# Nanobody mutations against 3-hydroxyacyl-CoA dehydrogenase

The target is 3-hydroxyacyl-CoA dehydrogenase from an Actinomycetes bacterium.

Target sequence: MSHTVLTSPAEDPAEPEKLTSIDAREHFERQFTPTSLLPDPATFAMNLTRRTIEVLQGARDVTQIARWVTDDVYFSLLDQINARTRKMSLIAPGAKPRTLRNFTLTTVKISEPREGIIEACVMVSGSRRCRAVALRLEGLDNRWRASSFALL

Starting nanobody, numbered sequentially along the chain: QVQLVETGGGLVQAGGSLRLSCAASGSTSGIFRMGWFRQAPGKEREFVATINLISGDIYYADSVKGRFTISRDNGKNMVYLQMHSLKPEDTAIYYCAAFVYVPGGRRRYKSYWGQGTQVTVSS

Computed backbone of the complex, before any changes:
Amino acid sequence: MSHTVLTSPAEDPAEPEKLTSIDAREHFERQFTPTSLLPDPATFAMNLTRRTIEVLQGARDVTQIARWVTDDVYFSLLDQINARTRKMSLIAPGAKPRTLRNFTLTTVKISEPREGIIEACVMVSGSRRCRAVALRLEGLDNRWRASSFALL
Amino acid sequence: QVQLVETGGGLVQAGGSLRLSCAASGSTSGIFRMGWFRQAPGKEREFVATINLISGDIYYADSVKGRFTISRDNGKNMVYLQMHSLKPEDTAIYYCAAFVYVPGGRRRYKSYWGQGTQVTVSS
């Protein structure tokens, strides 16, 4: 819990309170939604996987999926996008945004370790190899949201 | 550095309404979430409402659901708290907060707080 200085004549020195750890999920995301009230999780996992890969390839704006991921996942994706953009500006200056690698989604495996929590693995076939995407979905505020996303 | 200024507090009778405003200035481009917290005399600061400026997601404390509404301006620099059906127990200093993601920190969010605005609900 962060502390706020309400009345201080000198706001100056040696204050580390500008960087505060807050568990936003504990205070902001308490509206759990059971699986039975939500769309098919396999279909959702495949659709989110497709859109998220498009985001990572630069073909889709990350804000378009913001409603379907947690804050942590959103900023993890943004960090990856920014790192790729920085790398591309060094090795291919002026390169156009990419509609880039074709891929297909082949299979999805789903488990539900508890009500409203889905663990999904989506297989992604590209031109040269297959990769797996691991997702965790949580039913929050009448929507699925990915609380983790890893392209392996 | 983010600066937050709350306005709209005051004295109101039970059952009345107030609208609080929070203006953010400074380095605002990194703000992803804003919200309202309150602290009554002798009590711990408690959550009231929050809005995610990217997704639009909104949450309320149970004690204010149905009575309070958080909203934002067309830009992401202004957030409002519309309060209806005010009760004496809503009396508190209301603080605006803004949360900025710290890259590389993963689980760390930097928070900025206003000086607060007093809301007093008389019976």

All structures and binding changes here come from a computational model that scores predicted interfaces; none is measured.

## Round 1: Arg33Lys+Tyr109Phe

Problem: The binder's Arg33, in CDR1, rests on target Phe28 and forms a salt bridge with Asp71. Its Tyr109, in CDR3, hydrogen-bonds to target Asp72 and the Thr20 backbone. What do two conservative mutations do?

Solution: They are predicted to boost binding greatly, and both enter the running best. The pose shifts: Lys33 bridges target Glu29 and Asp71, Phe109 lies against target Asp71, Asp72 and Phe75, and binder Thr50 reaches target Glu29. Better charge pairing, aromatic packing or both may be responsible.

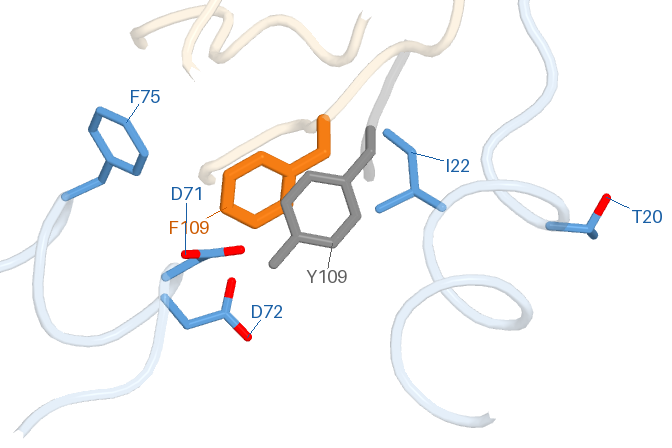
Tyr109Phe, with the old side chain gray, the new one orange, and target Thr20, Ile22, Asp71, Asp72 and Phe75 blue. These views use one predicted model apiece and draw its polar contacts as dashes; only those that persist from model to model count as bonds in the text.

## Round 2: Ser55Glu+Phe109Leu

Problem: In CDR2, Ser55 touches target Ala66 and Arg67, while binder Phe109 covers target Asp71, Asp72 and Phe75. How do an acid and a smaller hydrophobe fare?

Solution: The pair is far inferior by the score. Glu55 pairs with target Arg143 but approaches the like-charged Asp71, and Leu109 trades those helix contacts for target Ala24. Repulsion and lost packing probably outweigh the new salt bridge.

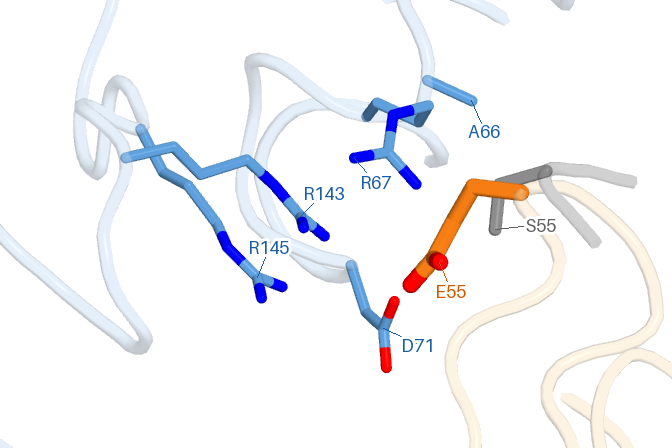
Ser55Glu among target Ala66, Arg67, Asp71, Arg143 and Arg145.

## Round 3: Phe99Thr+Tyr101Arg

Problem: In CDR3, Phe99 contacts target Ile22. Binder Tyr101 lies against target Phe75 and Asp79, hydrogen-bonding to the latter. What if polar side chains replace both rings?

Solution: The variant underperforms in silico. Arg101 retains target Phe75 and forms a salt bridge with Asp79, but Thr99 has no stable partner, and binder Lys33 and Thr50 release target Glu29. The added charge pair seemingly cannot repay these losses.

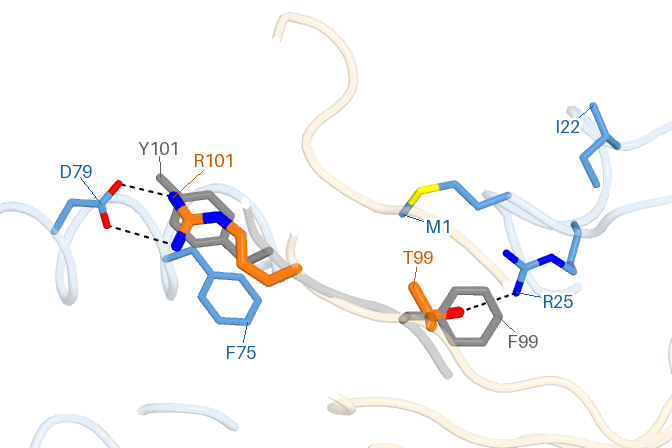
Phe99Thr+Tyr101Arg with target Ile22, Arg25, Phe75 and Asp79.

## Round 4: Asn52His+Ser55Thr

Problem: Within CDR2, Asn52 hydrogen-bonds to target Asp71, and binder Ser55 meets target Ala66 and Arg67. Does extra bulk matter here?

Solution: This design is superior by the score and becomes the running best. His52 and Thr55 keep the same partners, so their contacts do not explain the gain. An adjusted pose may contribute: binder Phe99 gains target Ala24, although binder Thr50 leaves target Glu29.

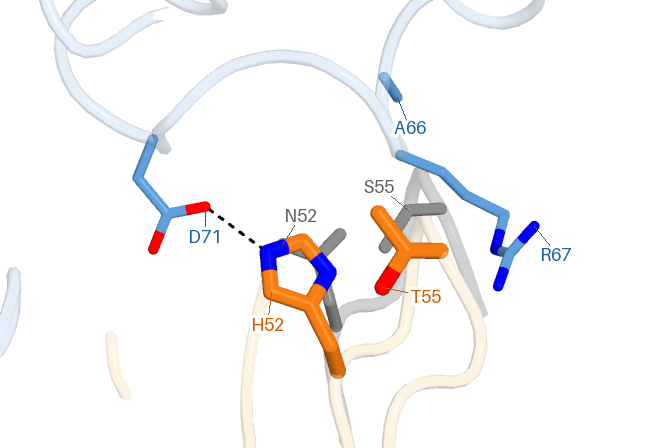
Asn52His+Ser55Thr beside target Ala66, Arg67 and Asp71.

## Round 5: Lys33Leu+Thr50Ile

Problem: Binder Lys33 now pairs with target Asp71 and hydrogen-bonds to the Ala24 backbone. Both it and CDR2's Thr50 touch target Phe28. Would hydrophobes suit that ring's surroundings?

Solution: They are predicted to diminish binding sharply. Ile50 stays on target Phe28, but Leu33 only grazes target Ala24, and binder Tyr59 loses contacts with target Asp141 and Arg145. Removing lysine's charge and hydrogen bond is the likely cost.

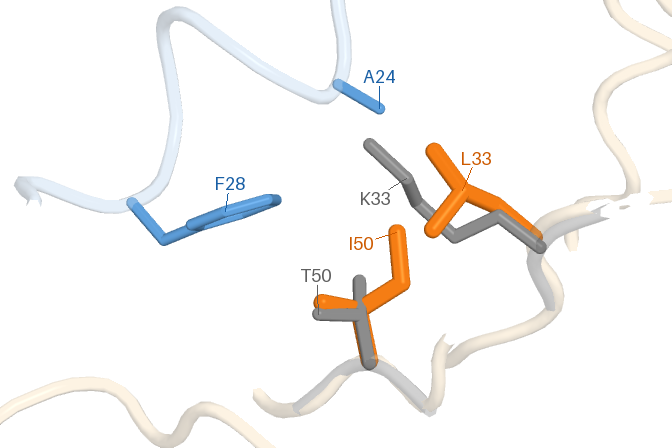
Lys33Leu+Thr50Ile near target Ala24 and Phe28, with the old binder laid onto the new pose.

## Round 6: Ile54Tyr+Pro103Ile

Problem: CDR2's Ile54 sits against target Tyr74 and Phe75, while CDR3's Pro103 brushes target Asp79. What follows from adding a ring and removing a proline?

Solution: In silico, the design underperforms badly. Both new residues keep the old partners, but binder Phe99 loses target Ala24 and binder Phe109 loses target Asp71. Tyrosine's bulk or a looser CDR3 could be unsettling the fit.

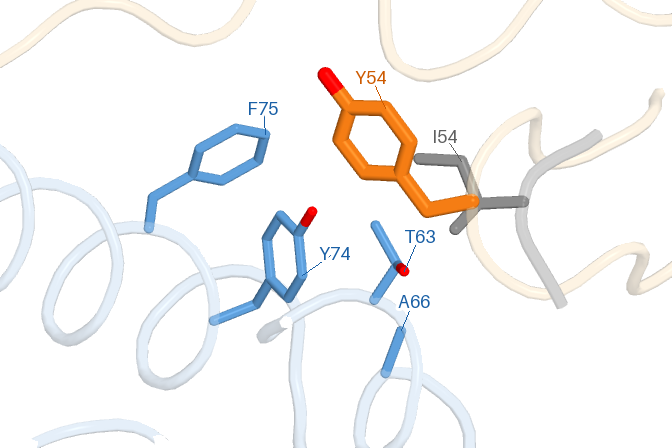
Ile54Tyr with target Thr63, Ala66, Tyr74 and Phe75.

## Round 7: Thr50Arg+Thr55Ile

Problem: Binder Thr50 touches target Phe28, and binder Thr55 touches target Ala66 and Arg67. How do a long cation and a branched hydrophobe compare?

Solution: By the score, they are inferior. Arg50 adds a salt bridge to target Asp141 and a hydrogen bond to the Phe28 backbone, and Ile55 keeps threonine's partners. However, binder Tyr59 loses its bond to target Arg145, and binder Phe99 leaves target Ala24. The new contacts may come at the expense of better ones.

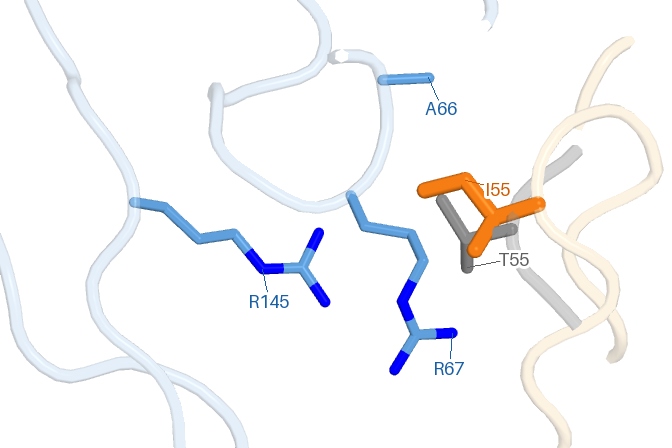
Thr55Ile near target Ala66, Arg67 and Arg145.

## Round 8: Lys33Thr+Ile54Tyr

Problem: Binder Lys33 engages target Ala24, Phe28 and Asp71; binder Ile54 meets target Tyr74 and Phe75. What happens when one shrinks and the other grows?

Solution: The mutations are predicted to diminish binding greatly. Tyr54 keeps both aromatic neighbours, but Thr33 makes no lasting contact, and framework Phe37 and Phe47 come off target Phe28. This again suggests a need for lysine, though Tyr54 also featured in round 6 and may share the blame.

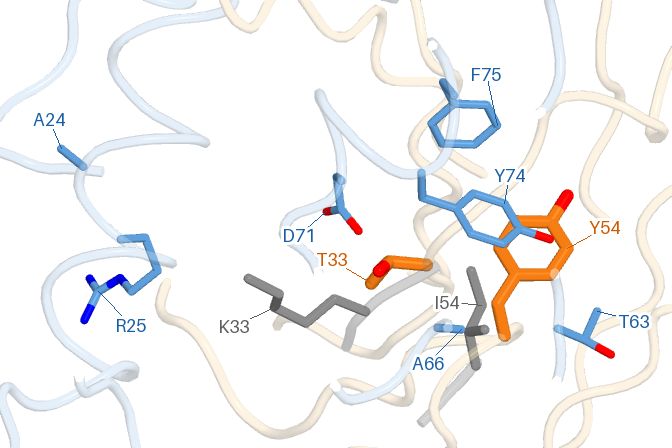
Lys33Thr+Ile54Tyr with target Ala24, Asp71, Tyr74 and Phe75.

## Round 9: Tyr101Phe+Lys110Met

Problem: Binder Tyr101 rests on target Phe75 and hydrogen-bonds to Asp79. CDR3's Lys110 skims target Asp12 and Ala24. What does removing a hydroxyl and a charge do?

Solution: The result underperforms in silico. Phe101 preserves the packing without the hydrogen bond, and Met110 settles against target Glu17. The missing hydroxyl plausibly matters, although losing a positive charge near acidic residues could too.

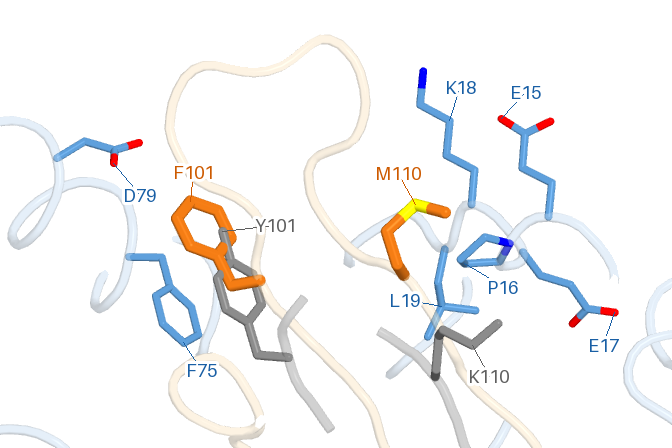
Tyr101Phe+Lys110Met with target Glu17, Leu19, Phe75 and Asp79.

## Round 10: Asp57Thr+Ser111Asn

Problem: CDR2's Asp57 forms salt bridges with target Arg143 and Arg145, and CDR3's Ser111 just reaches target Thr20. How do neutral polar replacements perform?

Solution: They are inferior by the score. Thr57 only brushes target Arg143, and Asn111 scarcely meets target Ile22. The simplest reading is that the two arginines favor an acidic partner.

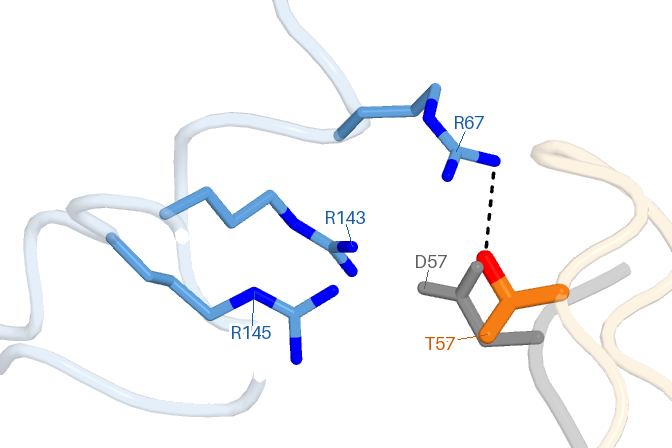
Asp57Thr facing target Arg67, Arg143 and Arg145.

## Round 11: His52Asn+Phe99Trp

Problem: Binder His52 hydrogen-bonds to target Asp71, and binder Phe99 nestles against target Ala24 and Phe28. What comes of restoring asparagine at 52 and enlarging the ring at 99?

Solution: The combination heavily underperforms in silico. Asn52 keeps the hydrogen bond, but Trp99 finds no consistent contact, perhaps because it is too large. The reversion may also cost something, and a new bond from binder Arg107 to the target's Ala14 backbone apparently cannot compensate.

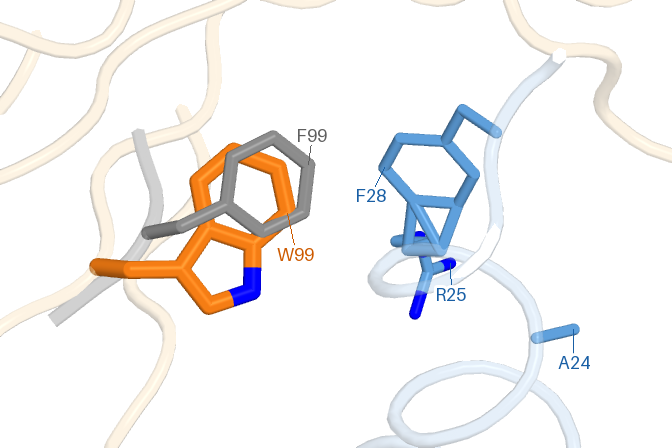
Phe99Trp beside target Ala24, Arg25 and Phe28.

## Round 12: Phe32Tyr+Thr50Ile

Problem: CDR1's Phe32 lies on target Asp71 and Phe75, and binder Thr50 on target Phe28. What if the first gains a hydroxyl and the second loses one?

Solution: Predicted binding is about unchanged, and the running best stands. Both residues keep their packing, and Tyr32 bonds to the target's Ala24 backbone, perhaps offsetting a bond lost between binder Tyr59 and target Asp141. That Ile50 is tolerated here points toward Lys33Leu as the main trouble in round 5.

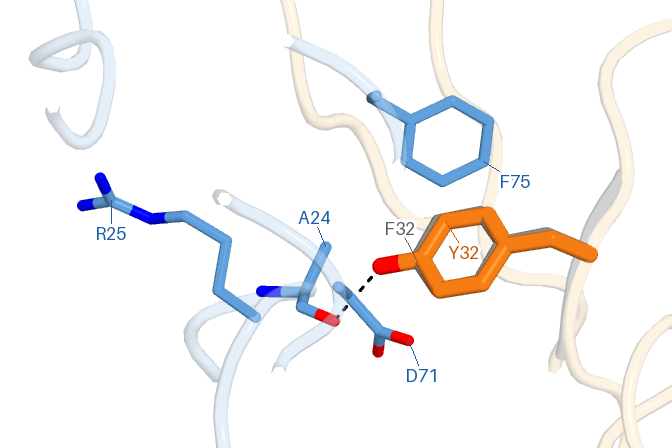
Phe32Tyr with target Ala24, Arg25, Asp71 and Phe75.

## Round 13: Phe32Gly+Lys110Arg

Problem: Binder Phe32 contacts target Asp71 and Phe75, whereas binder Lys110 grazes target Asp12 and Ala24. How do glycine and a different cation fare?

Solution: By the score, this variant is far inferior. Gly32 hardly reaches target Phe75, and Arg110 has no regular partner. Binder Phe109 also loses target Phe75, and binder Tyr59 its bond to target Arg145. Removing the ring probably undermines the surrounding packing.

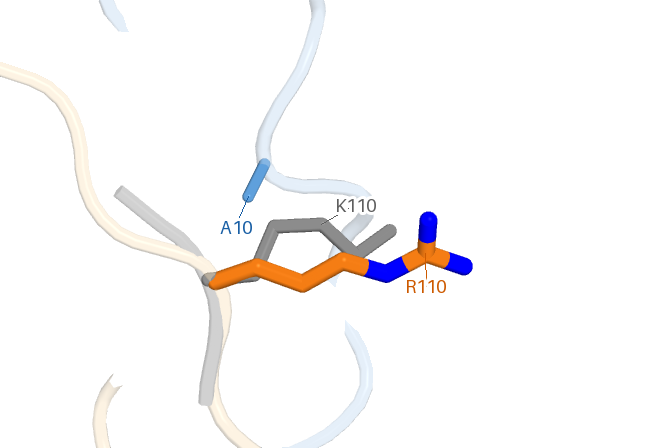
Lys110Arg and target Ala10, with the old binder laid onto the new pose.

## Round 14: Arg107Glu+Arg108Lys

Problem: In the running best, neither Arg107 nor Arg108 of CDR3 contacts the target consistently. What does reversing one charge and exchanging the other do?

Solution: The design roughly ties in silico and is not carried forward. Glu107 remains unengaged, while Lys108 forms a salt bridge with target Asp79. Such peripheral charges may contribute little, or their effects may cancel.

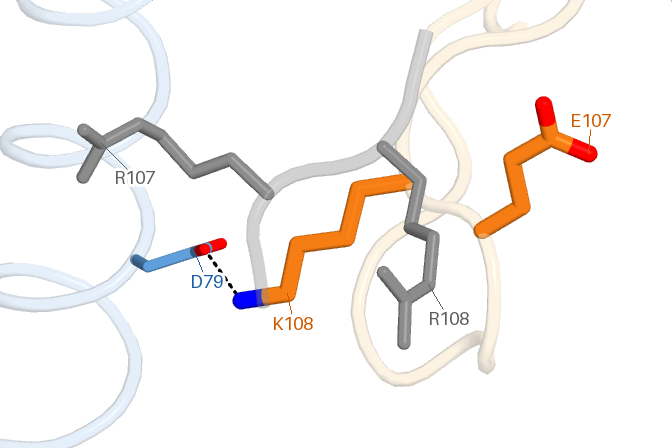
Arg107Glu+Arg108Lys and target Asp79, with the old binder laid onto the new pose.

## Round 15: Thr55Ser+Lys110Tyr

Problem: Binder Thr55 rests against target Ala66 and Arg67, and binder Lys110 lightly touches target Asp12 and Ala24. What do serine and an aromatic ring change?

Solution: The score stays about level, so neither mutation is kept. Ser55 holds the same contacts, Tyr110 makes no firm ones, and binder Ile54 gains target Thr63. Threonine's methyl seems dispensable, hinting that His52 mattered more in round 4, though it is never tested alone.

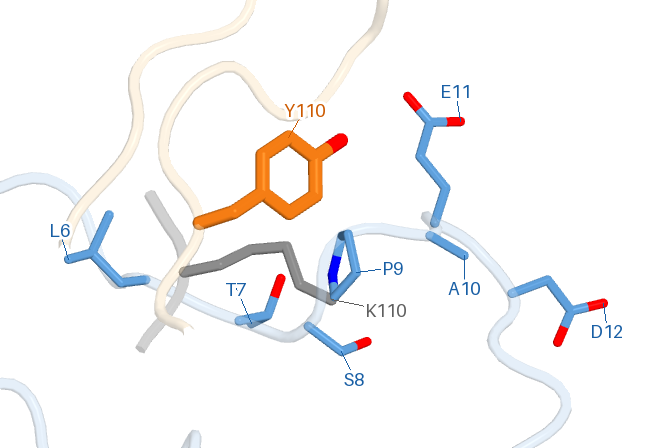
Lys110Tyr with the target stretch from Leu6 to Asp12.

## The resulting design and what the target favors

The overall best is the round 4 design, Arg33Lys+Asn52His+Ser55Thr+Tyr109Phe. It is far superior to the start by the score, and its interface is predicted with confidence.

Final sequence: QVQLVETGGGLVQAGGSLRLSCAASGSTSGIFKMGWFRQAPGKEREFVATIHLITGDIYYADSVKGRFTISRDNGKNMVYLQMHSLKPEDTAIYYCAAFVYVPGGRRRFKSYWGQGTQVTVSS

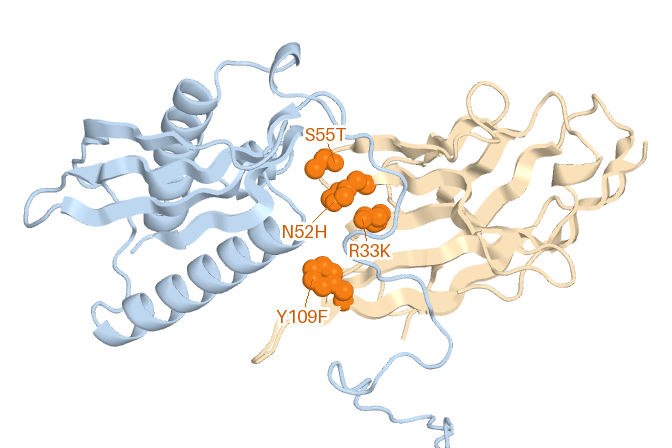
The final complex, with the target pale blue, the binder pale orange and side chains that differ from the start as orange spheres.

Because mutations come in pairs and the pose shifts each time, preferences at single positions are inferences. The predictions favor matched polar partners: binder Lys33 and His52 at target Asp71, binder Tyr101 at target Asp79, and an acid at binder position 57 facing target Arg143 and Arg145. Nearby, binder Tyr59 loses its bond to target Arg145 in several inferior designs, so that bond seems worth protecting.

For packing, they favor aromatic rings at binder positions 32 and 109 and isoleucine at 54, all around target Phe75. Binder Phe99 and framework Phe37 and Phe47 gather around target Phe28. On the binder, position 55 suits serine or threonine, 50 tolerates threonine or isoleucine, and 107, 108 and 110 allow some variation.

The predictions disfavor uncharged residues at binder positions 33 and 57, an acid at 55 near target Asp71, extra bulk at 54 or 99, and removing interface rings. A new salt bridge brings no predicted benefit when established packing or hydrogen bonds are lost along with it.